# Fitting a nanobody to the helices and loops of an entry exclusion protein

How does a binder grip a small protein whose nonpolar side chains are scattered among many charged ones? Covering nonpolar surface tends to favor association, but burying a polar group is costly unless a new partner replaces the water it loses. A nanobody faces this problem on the entry exclusion protein of Zooshikella ganghwensis.

Target sequence: MSTVVLSGCGNEIPDKNDVKPISWYVEHPEIRKEMIKKCRDNPGEKNPNCTNAIFADYEDYKGPDTEK

Starting nanobody: EVQLVESGGGLVQAGGSLRLSCAASGSISSIKIMGWYRQAPGKQRVVVASITSSGAAPYSNSVKGRFTISRDNAKNTVYLQMNSLKPEDTAVYYCWLWDDDDAFYWGQGTQVTVSS

A model of the two together, with the target as the first chain:
């Protein structure tokens, strides 16, 4: 399998230097799923987005950023 | 180089209990968060519970009051006590770990099947 790293068109999946909060991943479920897949497929990669995306993936998450 | 090994899954009747364990080994820096996530057949993966180094333990509402997460820092091990199990809890349960270097790790998963 090719090891070429491809992002989709544009900047859909945040990289490790572009950390999005939990509330952002709540509002962007398709990108959240792709981020979680990336984190699962790349164990040991340092990326704070992984935790934020995972926390947004609670079925009924009601974190601070969703309290409006 | 962190390895996570889950155990404790199996088949149980509705209303029963199981205790899952996940041991972390390898070159582990300080652990920030450990947790459990599950994937039921035909459904998306969802987080079940997590526990921080300070002991805060958020749960999914679907398991709150029935599941308890705990950790043993000396053994780098997290536990999930699952009580009052329902058929809806049937899933593969994955351990995960987030360390202070912001590295993320998954386990291989353990099957939990709850029959009615």
């Amino acid at each position: 399998m090719s090891t070429v790293v491809l992002s989709g068109c544009g900047n859909e999946i945040p990289d490790k230097n572009d950390v999005k909060p939990i509330s952002w991943y709540v509002e962007h479920p398709e990108i959240r799923k792709e981020m979680i897949k990336k984190c699962r497929d790349n164990p040991g990669e340092k990326n704070p987005n992984c935790t934020n995306a995972i926390f947004a993936d609670y079925e009924d998450y009601k974190g601070p950023d969703t309290e409006k | 180089e962190v390895q996570l090994v889950e155990s404790g899954g199996g088949l149980v009747q509705a209303g029963g209990s199981l205790r899952l364990s996940c041991a972390a080994s390898g070159s582990i820096s300080s652990i920030k968060i450990m947790g459990w996530y599950r994937q039921a057949p035909g459904k998306q993966r969802v987080v079940v519970a997590s526990i921080t180094s300070s002991g805060a333990a958020p749960y999914s509402n679907s398991v709150k009051g029935r599941f308890t997460i705990s950790r043993d820092n000396a053994k780098n091990t997290v536990y999930l006590q699952m009580n009052s199990l329902k058929p809806e809890d049937t899933a593969v349960y994955y351990c995960w770990l987030w360390d202070d270097d912001d590295a993320f790790y998954w386990g291989q998963g353990t099957q939990v099947t709850v029959s009615s």

All structures and binding changes here come from a computational model, and none is measured. Residues are numbered sequentially along each chain, without an antibody numbering scheme. Each design is built on the current lead, initially the starting nanobody, and compared with it.

## P58V and W98R

Would ordering P58V in CDR2 with W98R in CDR3 give me a better binder?

Yes, the prediction is a better binder, and it becomes the current lead. The starting nanobody has no reliable placement on the target. Now binder Val58 rests against target Tyr58, while binder Arg98 lies against target Thr51 and hydrogen-bonds to it and to the backbone of target Glu67. Either edit, or both, could account for the gain.

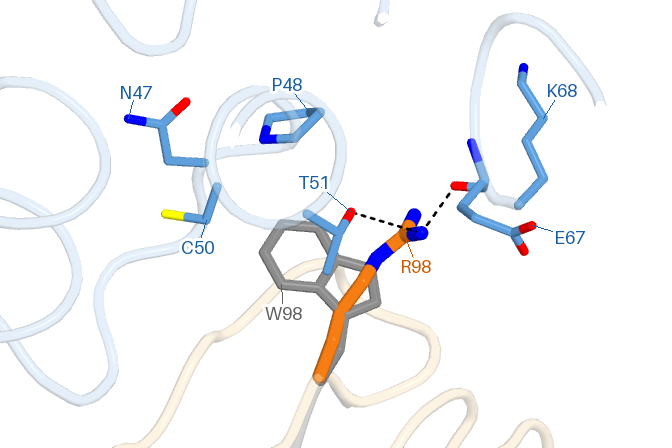
W98R, with the old side chain in gray, the new one in orange, and target residues including Thr51 and Glu67 in blue. In every panel, a dashed line is a polar contact in that particular model; the description keeps to bonds found in a majority of the models.

## F104G and Y105L

Do the CDR3 edits F104G and Y105L make the association less stable?

Yes, the modelled association is far less stable, so both are dropped. In the lead, binder Phe104 nestles against target Cys39, Cys50, Thr51 and Ile54, and binder Tyr105 covers target Pro43 and Gly44. The edited design cannot be placed confidently, plausibly because losing both rings removes so much contact surface.

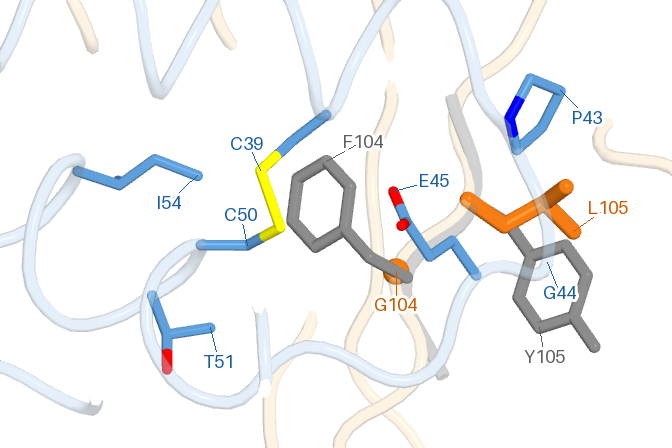
F104G and Y105L laid onto the lead's pose, near target Cys39, Pro43, Gly44, Cys50 and Ile54.

## I33Y and Y59L

Is the design with I33Y in CDR1 and Y59L in CDR2 better, worse or the same as the current lead?

Worse, by prediction, and the lead stands. Before the edits, binder Ile33 touches target Phe55 and Glu67, and binder Tyr59 only grazes target Tyr58. Afterward there is no dependable structure to suggest which edit is responsible.

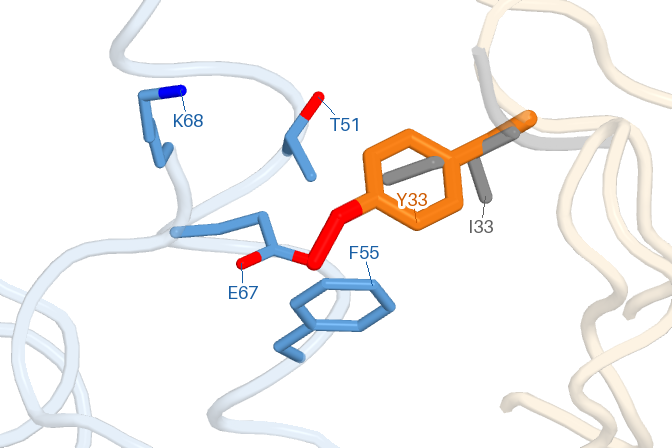
I33Y beside target Thr51, Phe55, Glu67 and Lys68.

## Y59N and R98M

Would Y59N with R98M hurt how this binder sticks to the target?

Yes, the pair is predicted to hurt and is not kept. Binder Asn59 brushes target Tyr58 as the tyrosine does. Binder Met98 stays against target Thr51 but lacks arginine's hydrogen bonds. Elsewhere, binder Val47 gains contact with target Ile54, while binder Lys32 leaves target Lys68 and binder Asn61 loses its hydrogen bond to target Asp60. The cost cannot be assigned to either edit alone.

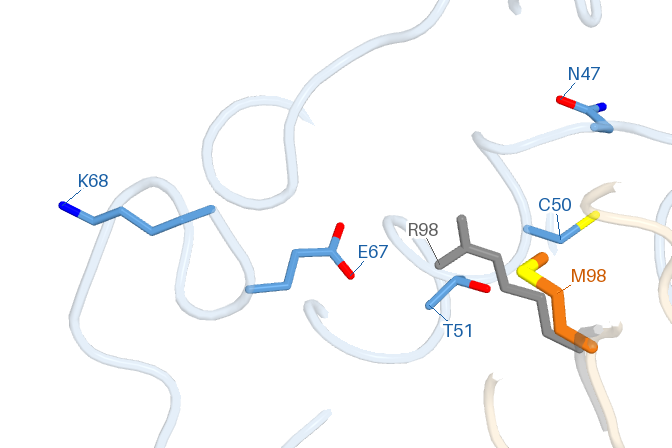
R98M near target Asn47, Cys50, Thr51 and Glu67.

## D101W and F104Y

Do D101W and F104Y, both in CDR3, represent an improvement in binding?

No, they are a large computed regression, with no trustworthy pose, and are discarded. In the lead, binder Asp101 lies against target Lys46, and binder Phe104 sits by the target's cysteines. Tryptophan removes a negative charge beside a lysine, and tyrosine brings a hydroxyl to a mostly nonpolar patch. Either could be unfavorable.

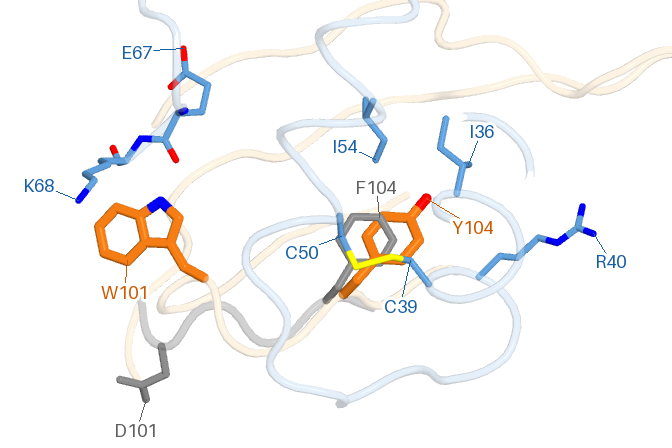
F104Y and D101W laid onto the lead's pose, with target Cys39, Cys50, Ile54 and Lys68.

## S50V and R98Y

Would ordering S50V in CDR2 together with R98Y get me a better binder?

No, expect a worse one, so the lead is unchanged. Binder Ser50 touches target Phe55 and hydrogen-bonds to target Tyr58. Valine has no hydroxyl to offer, and tyrosine replaces a flexible arginine with a rigid ring near target Thr51. Without a reliable new pose, these remain only possible causes.

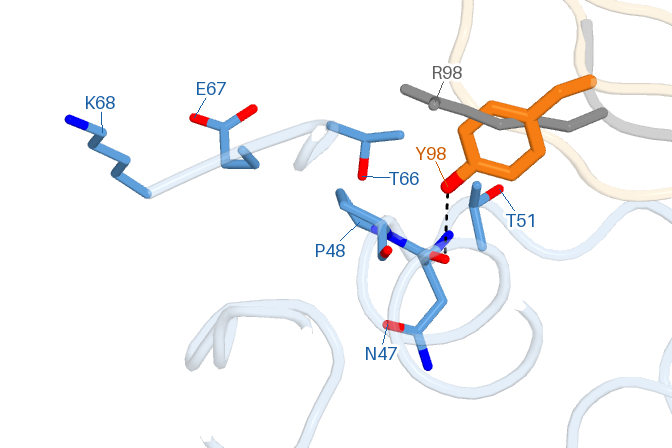
R98Y near target Asn47, Pro48, Thr51 and Glu67.

## S50V and F104W

Does combining S50V with F104W destabilize the association?

Yes, greatly, according to the model, which finds no convincing placement. Neither edit is kept. The binder again loses its serine hydroxyl by target Tyr58, and tryptophan may be too large for the space that binder Phe104 fills between target Cys39, Cys50 and Ile54.

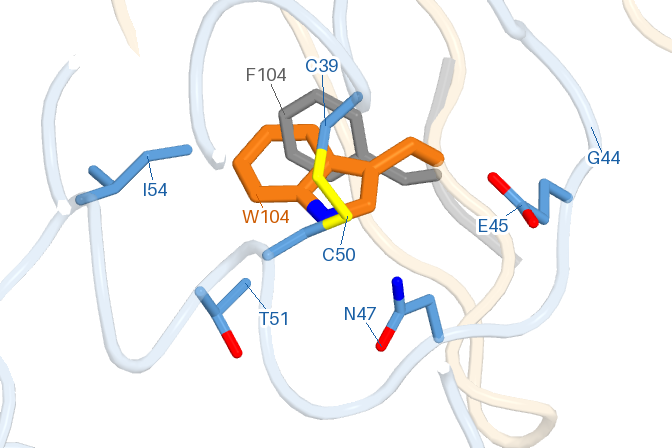
F104W laid onto the lead's pose, among target Cys39, Gly44, Cys50 and Ile54.

## R98N and D102V

Are the CDR3 edits R98N and D102V better, worse or the same for binding?

Far worse in the prediction, so the lead stays. Binder Asp102 touches target Pro48, and its backbone hydrogen-bonds to that of target Asn47. The new design has no settled pose. Branched valine might distort this backbone pairing, or asparagine might be too short to reach target Thr51.

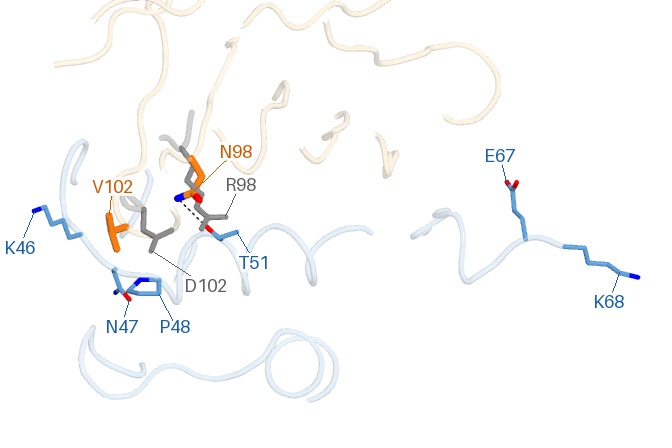
D102V and R98N near target Lys46, Asn47, Pro48 and Thr51.

## I33Y and A56S

Would I33Y, paired with A56S in CDR2, hurt the binder's hold?

No, it is predicted to help, and this design becomes the current lead. Binder Tyr33 keeps isoleucine's contact with target Phe55 and meets target Thr51 in place of Glu67. Binder Asp102 gains contact with target Lys46, while binder Lys32 and Arg98 let go of target Lys68 and Glu67, respectively.

Binder position 56 has no steady contact before or after, so tyrosine is the likelier contributor, though it is not isolated. The earlier loss with I33Y may therefore owe more to Y59L.

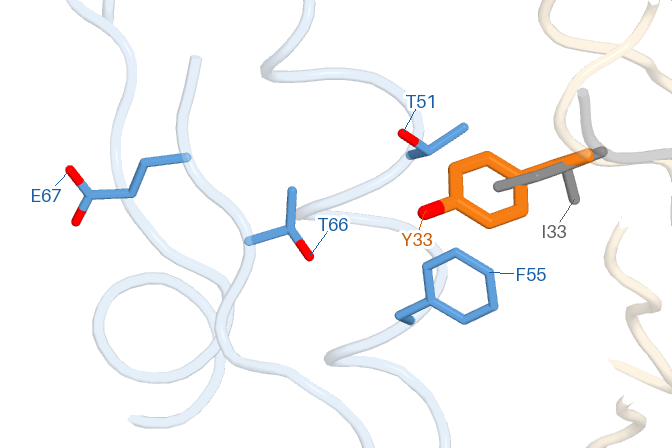
I33Y beside target Thr51, Phe55, Thr66 and Glu67.

## Y33N

Does Y33N improve binding to the target?

No, it is a large predicted regression, and Tyr33 stays. Binder Asn33 only skims target Phe55 and Glu67. Binder Ser50 and Val58 also lose touch with Phe55, and binder Tyr37 loses its hydrogen bond to target Asp57. A new salt bridge from binder Arg98 to Glu67 does not compensate, suggesting that covering Phe55 matters more.

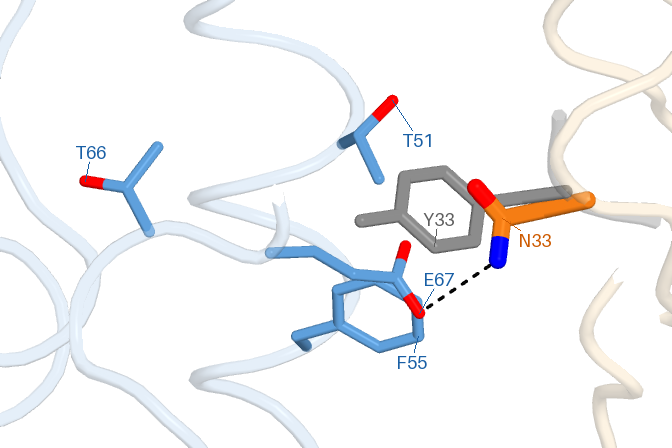
Y33N beside target Thr51, Phe55, Thr66 and Glu67.

## V58P and R98W

Would ordering V58P with R98W give me a better binder than I have now?

No, restoring these starting residues gives a far worse predicted binder, and the lead holds. In the lead, binder Val58 contacts target Phe55 and Tyr58, and binder Arg98 hydrogen-bonds to target Thr51. Reverting them leaves no reliable pose, so Tyr33 and Ser56 appear insufficient without at least one of the earlier edits.

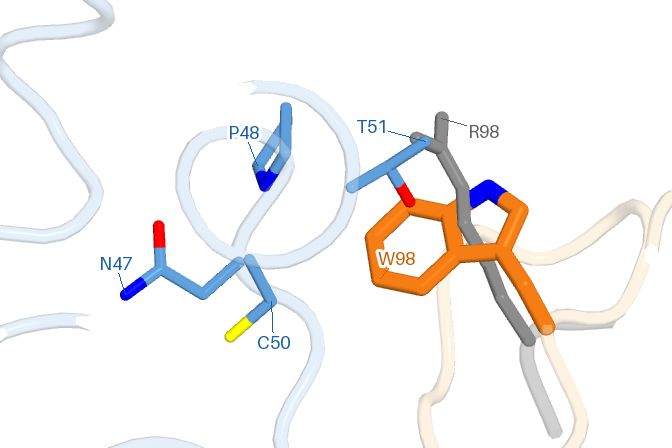
R98W near target Asn47, Pro48, Cys50 and Thr51.

## Y105L

Does Y105L alone make the association less stable?

Yes, the computed association is much less stable, and the edit is dropped. Binder Tyr105 lies on target Pro43 and Gly44, whereas the leucine design cannot be positioned with confidence. Aromatic faces stack well on proline and exposed backbone, which branched leucine probably cannot match.

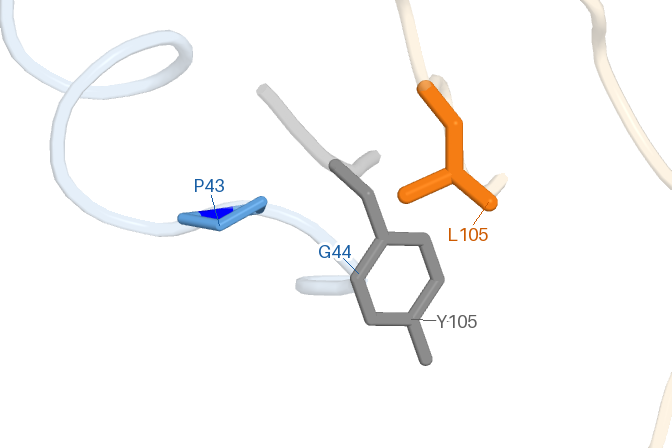
Y105L beside target Pro43 and Gly44.

## S50V and R98M

Is S50V with R98M better, worse or the same as the current lead?

Far worse, the model predicts, with no clear pose, so the pair is set aside. The edits remove the side-chain hydrogen bonding of binder Ser50 to target Tyr58 and of binder Arg98 to target Thr51. Every design containing S50V has lost ground, which casts suspicion on valine without isolating it.

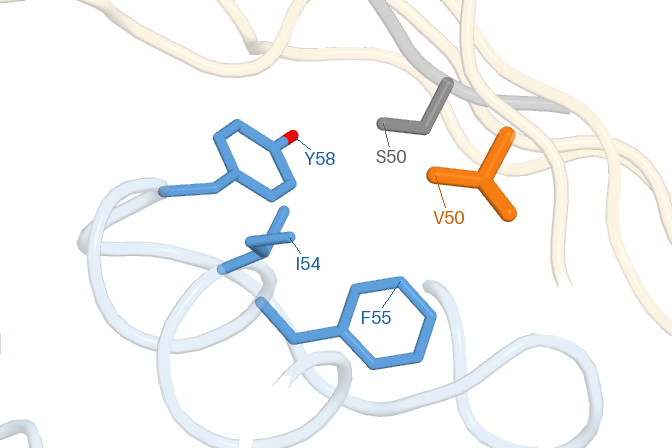
S50V beside target Ile54, Phe55 and Tyr58.

## A103N

Would A103N in CDR3 hurt how the binder sticks?

Yes, it is predicted to hurt badly, and alanine stays. Binder Ala103 sits against target Gly44, whose backbone hydrogen-bonds to that of binder Phe104. The asparagine design has no dependable placement, perhaps because a larger, polar side chain disrupts this close approach.

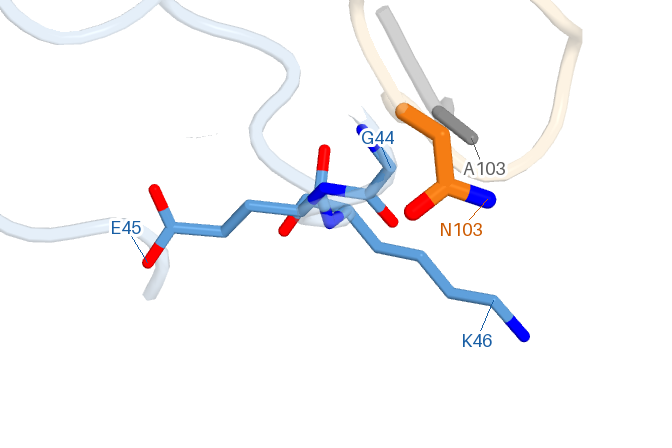
A103N laid onto the lead's pose, beside target Gly44, Glu45 and Lys46.

## R98M

Does R98M by itself represent an improvement?

Yes, it is a predicted improvement and becomes the current lead. Binder Met98 gives up the hydrogen bond to target Thr51 but still rests on that residue and also reaches target Pro48. Binder Asp102 loses contact with target Lys46. A flexible, uncharged chain plausibly suits the proline ring and threonine methyl group. The earlier losses with R98M thus seem to reflect its companions, Y59N and S50V, or in the first case the different lead.

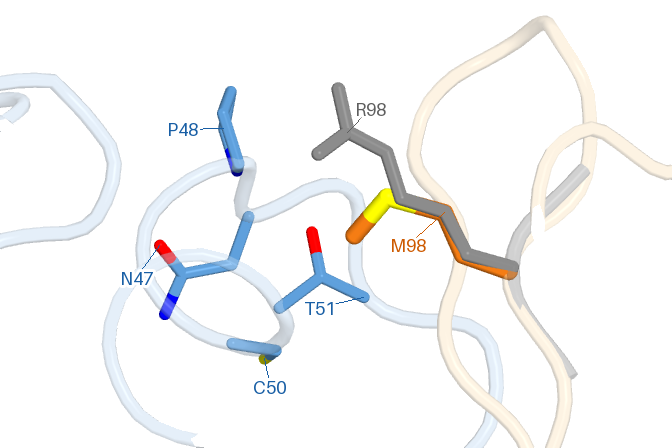
R98M near target Asn47, Pro48, Cys50 and Thr51.

## D102L

Would ordering D102L give me a better binder?

No, the prediction is a worse binder, so Asp102 remains. Binder Leu102 keeps both the backbone hydrogen bond to target Asn47 and the contact with target Pro48, and binder Lys32 gains a salt bridge to target Glu67. These contacts do not explain the loss.

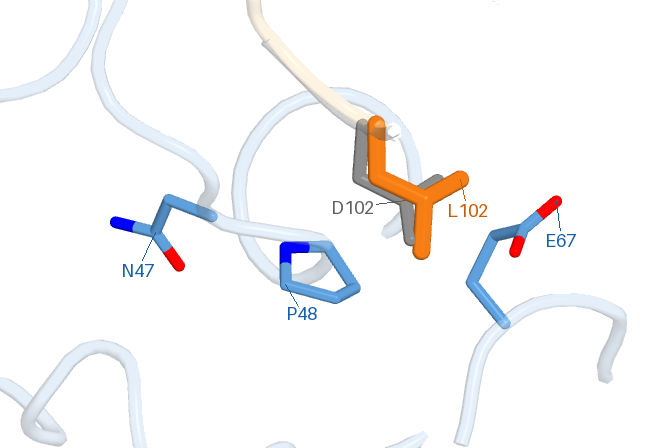
D102L near target Asn47, Pro48 and Glu67.

## Y105R

Does Y105R make the complex less stable?

Yes, it is expected to be less stable, and the edit is not kept. Binder Arg105 still touches target Gly44 but loses tyrosine's contact with target Pro43. As with leucine, the result suggests that this spot prefers a ring.

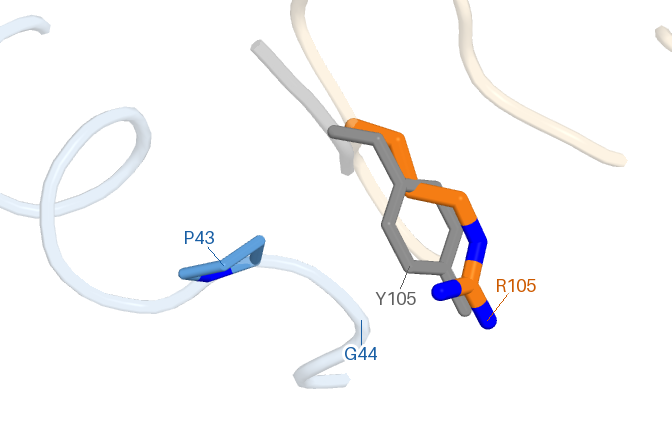
Y105R beside target Pro43 and Gly44.

## The resulting design

The best design overall carries I33Y, A56S, P58V and W98M relative to the start. It is predicted to bind far better than the starting nanobody, with moderate confidence in the modelled interface.

Final sequence: EVQLVESGGGLVQAGGSLRLSCAASGSISSIKYMGWYRQAPGKQRVVVASITSSGSAVYSNSVKGRFTISRDNAKNTVYLQMNSLKPEDTAVYYCWLMDDDDAFYWGQGTQVTVSS

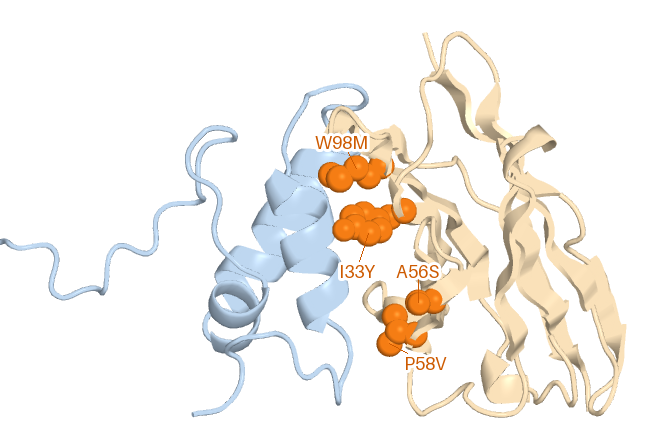
The whole final complex, with the target in pale blue, the binder in pale orange, and side chains that differ from the start as orange spheres.

## What does this target want from a binder?

The predictions favor a CDR3 fitted closely to the target's loop and adjoining helices. That means binder Phe104 against target Cys39, Cys50 and Ile54, aromatic Tyr105 over target Pro43, small Ala103 at target Gly44, and flexible, nonpolar Met98 on target Pro48 and Thr51. At binder position 102, whose backbone pairs with target Asn47, they prefer aspartate to leucine.

They also favor covering the target's aromatic residues, with binder Tyr33 on target Phe55, and binder Val58 and hydrogen-bonding Ser50 at target Tyr58. Binder Tyr37, Val47, Trp96 and Trp106 add to the modelled interface, but no edit tests them.

Single edits argue against asparagine at binder position 33 or 103 and against losing the ring at 105. Replacing binder Ser50, Tyr59 or Phe104 also looks unfavorable, though that evidence comes only from paired edits. A new salt bridge to target Glu67 is no assurance of progress, since both designs that gain one are predicted to bind worse.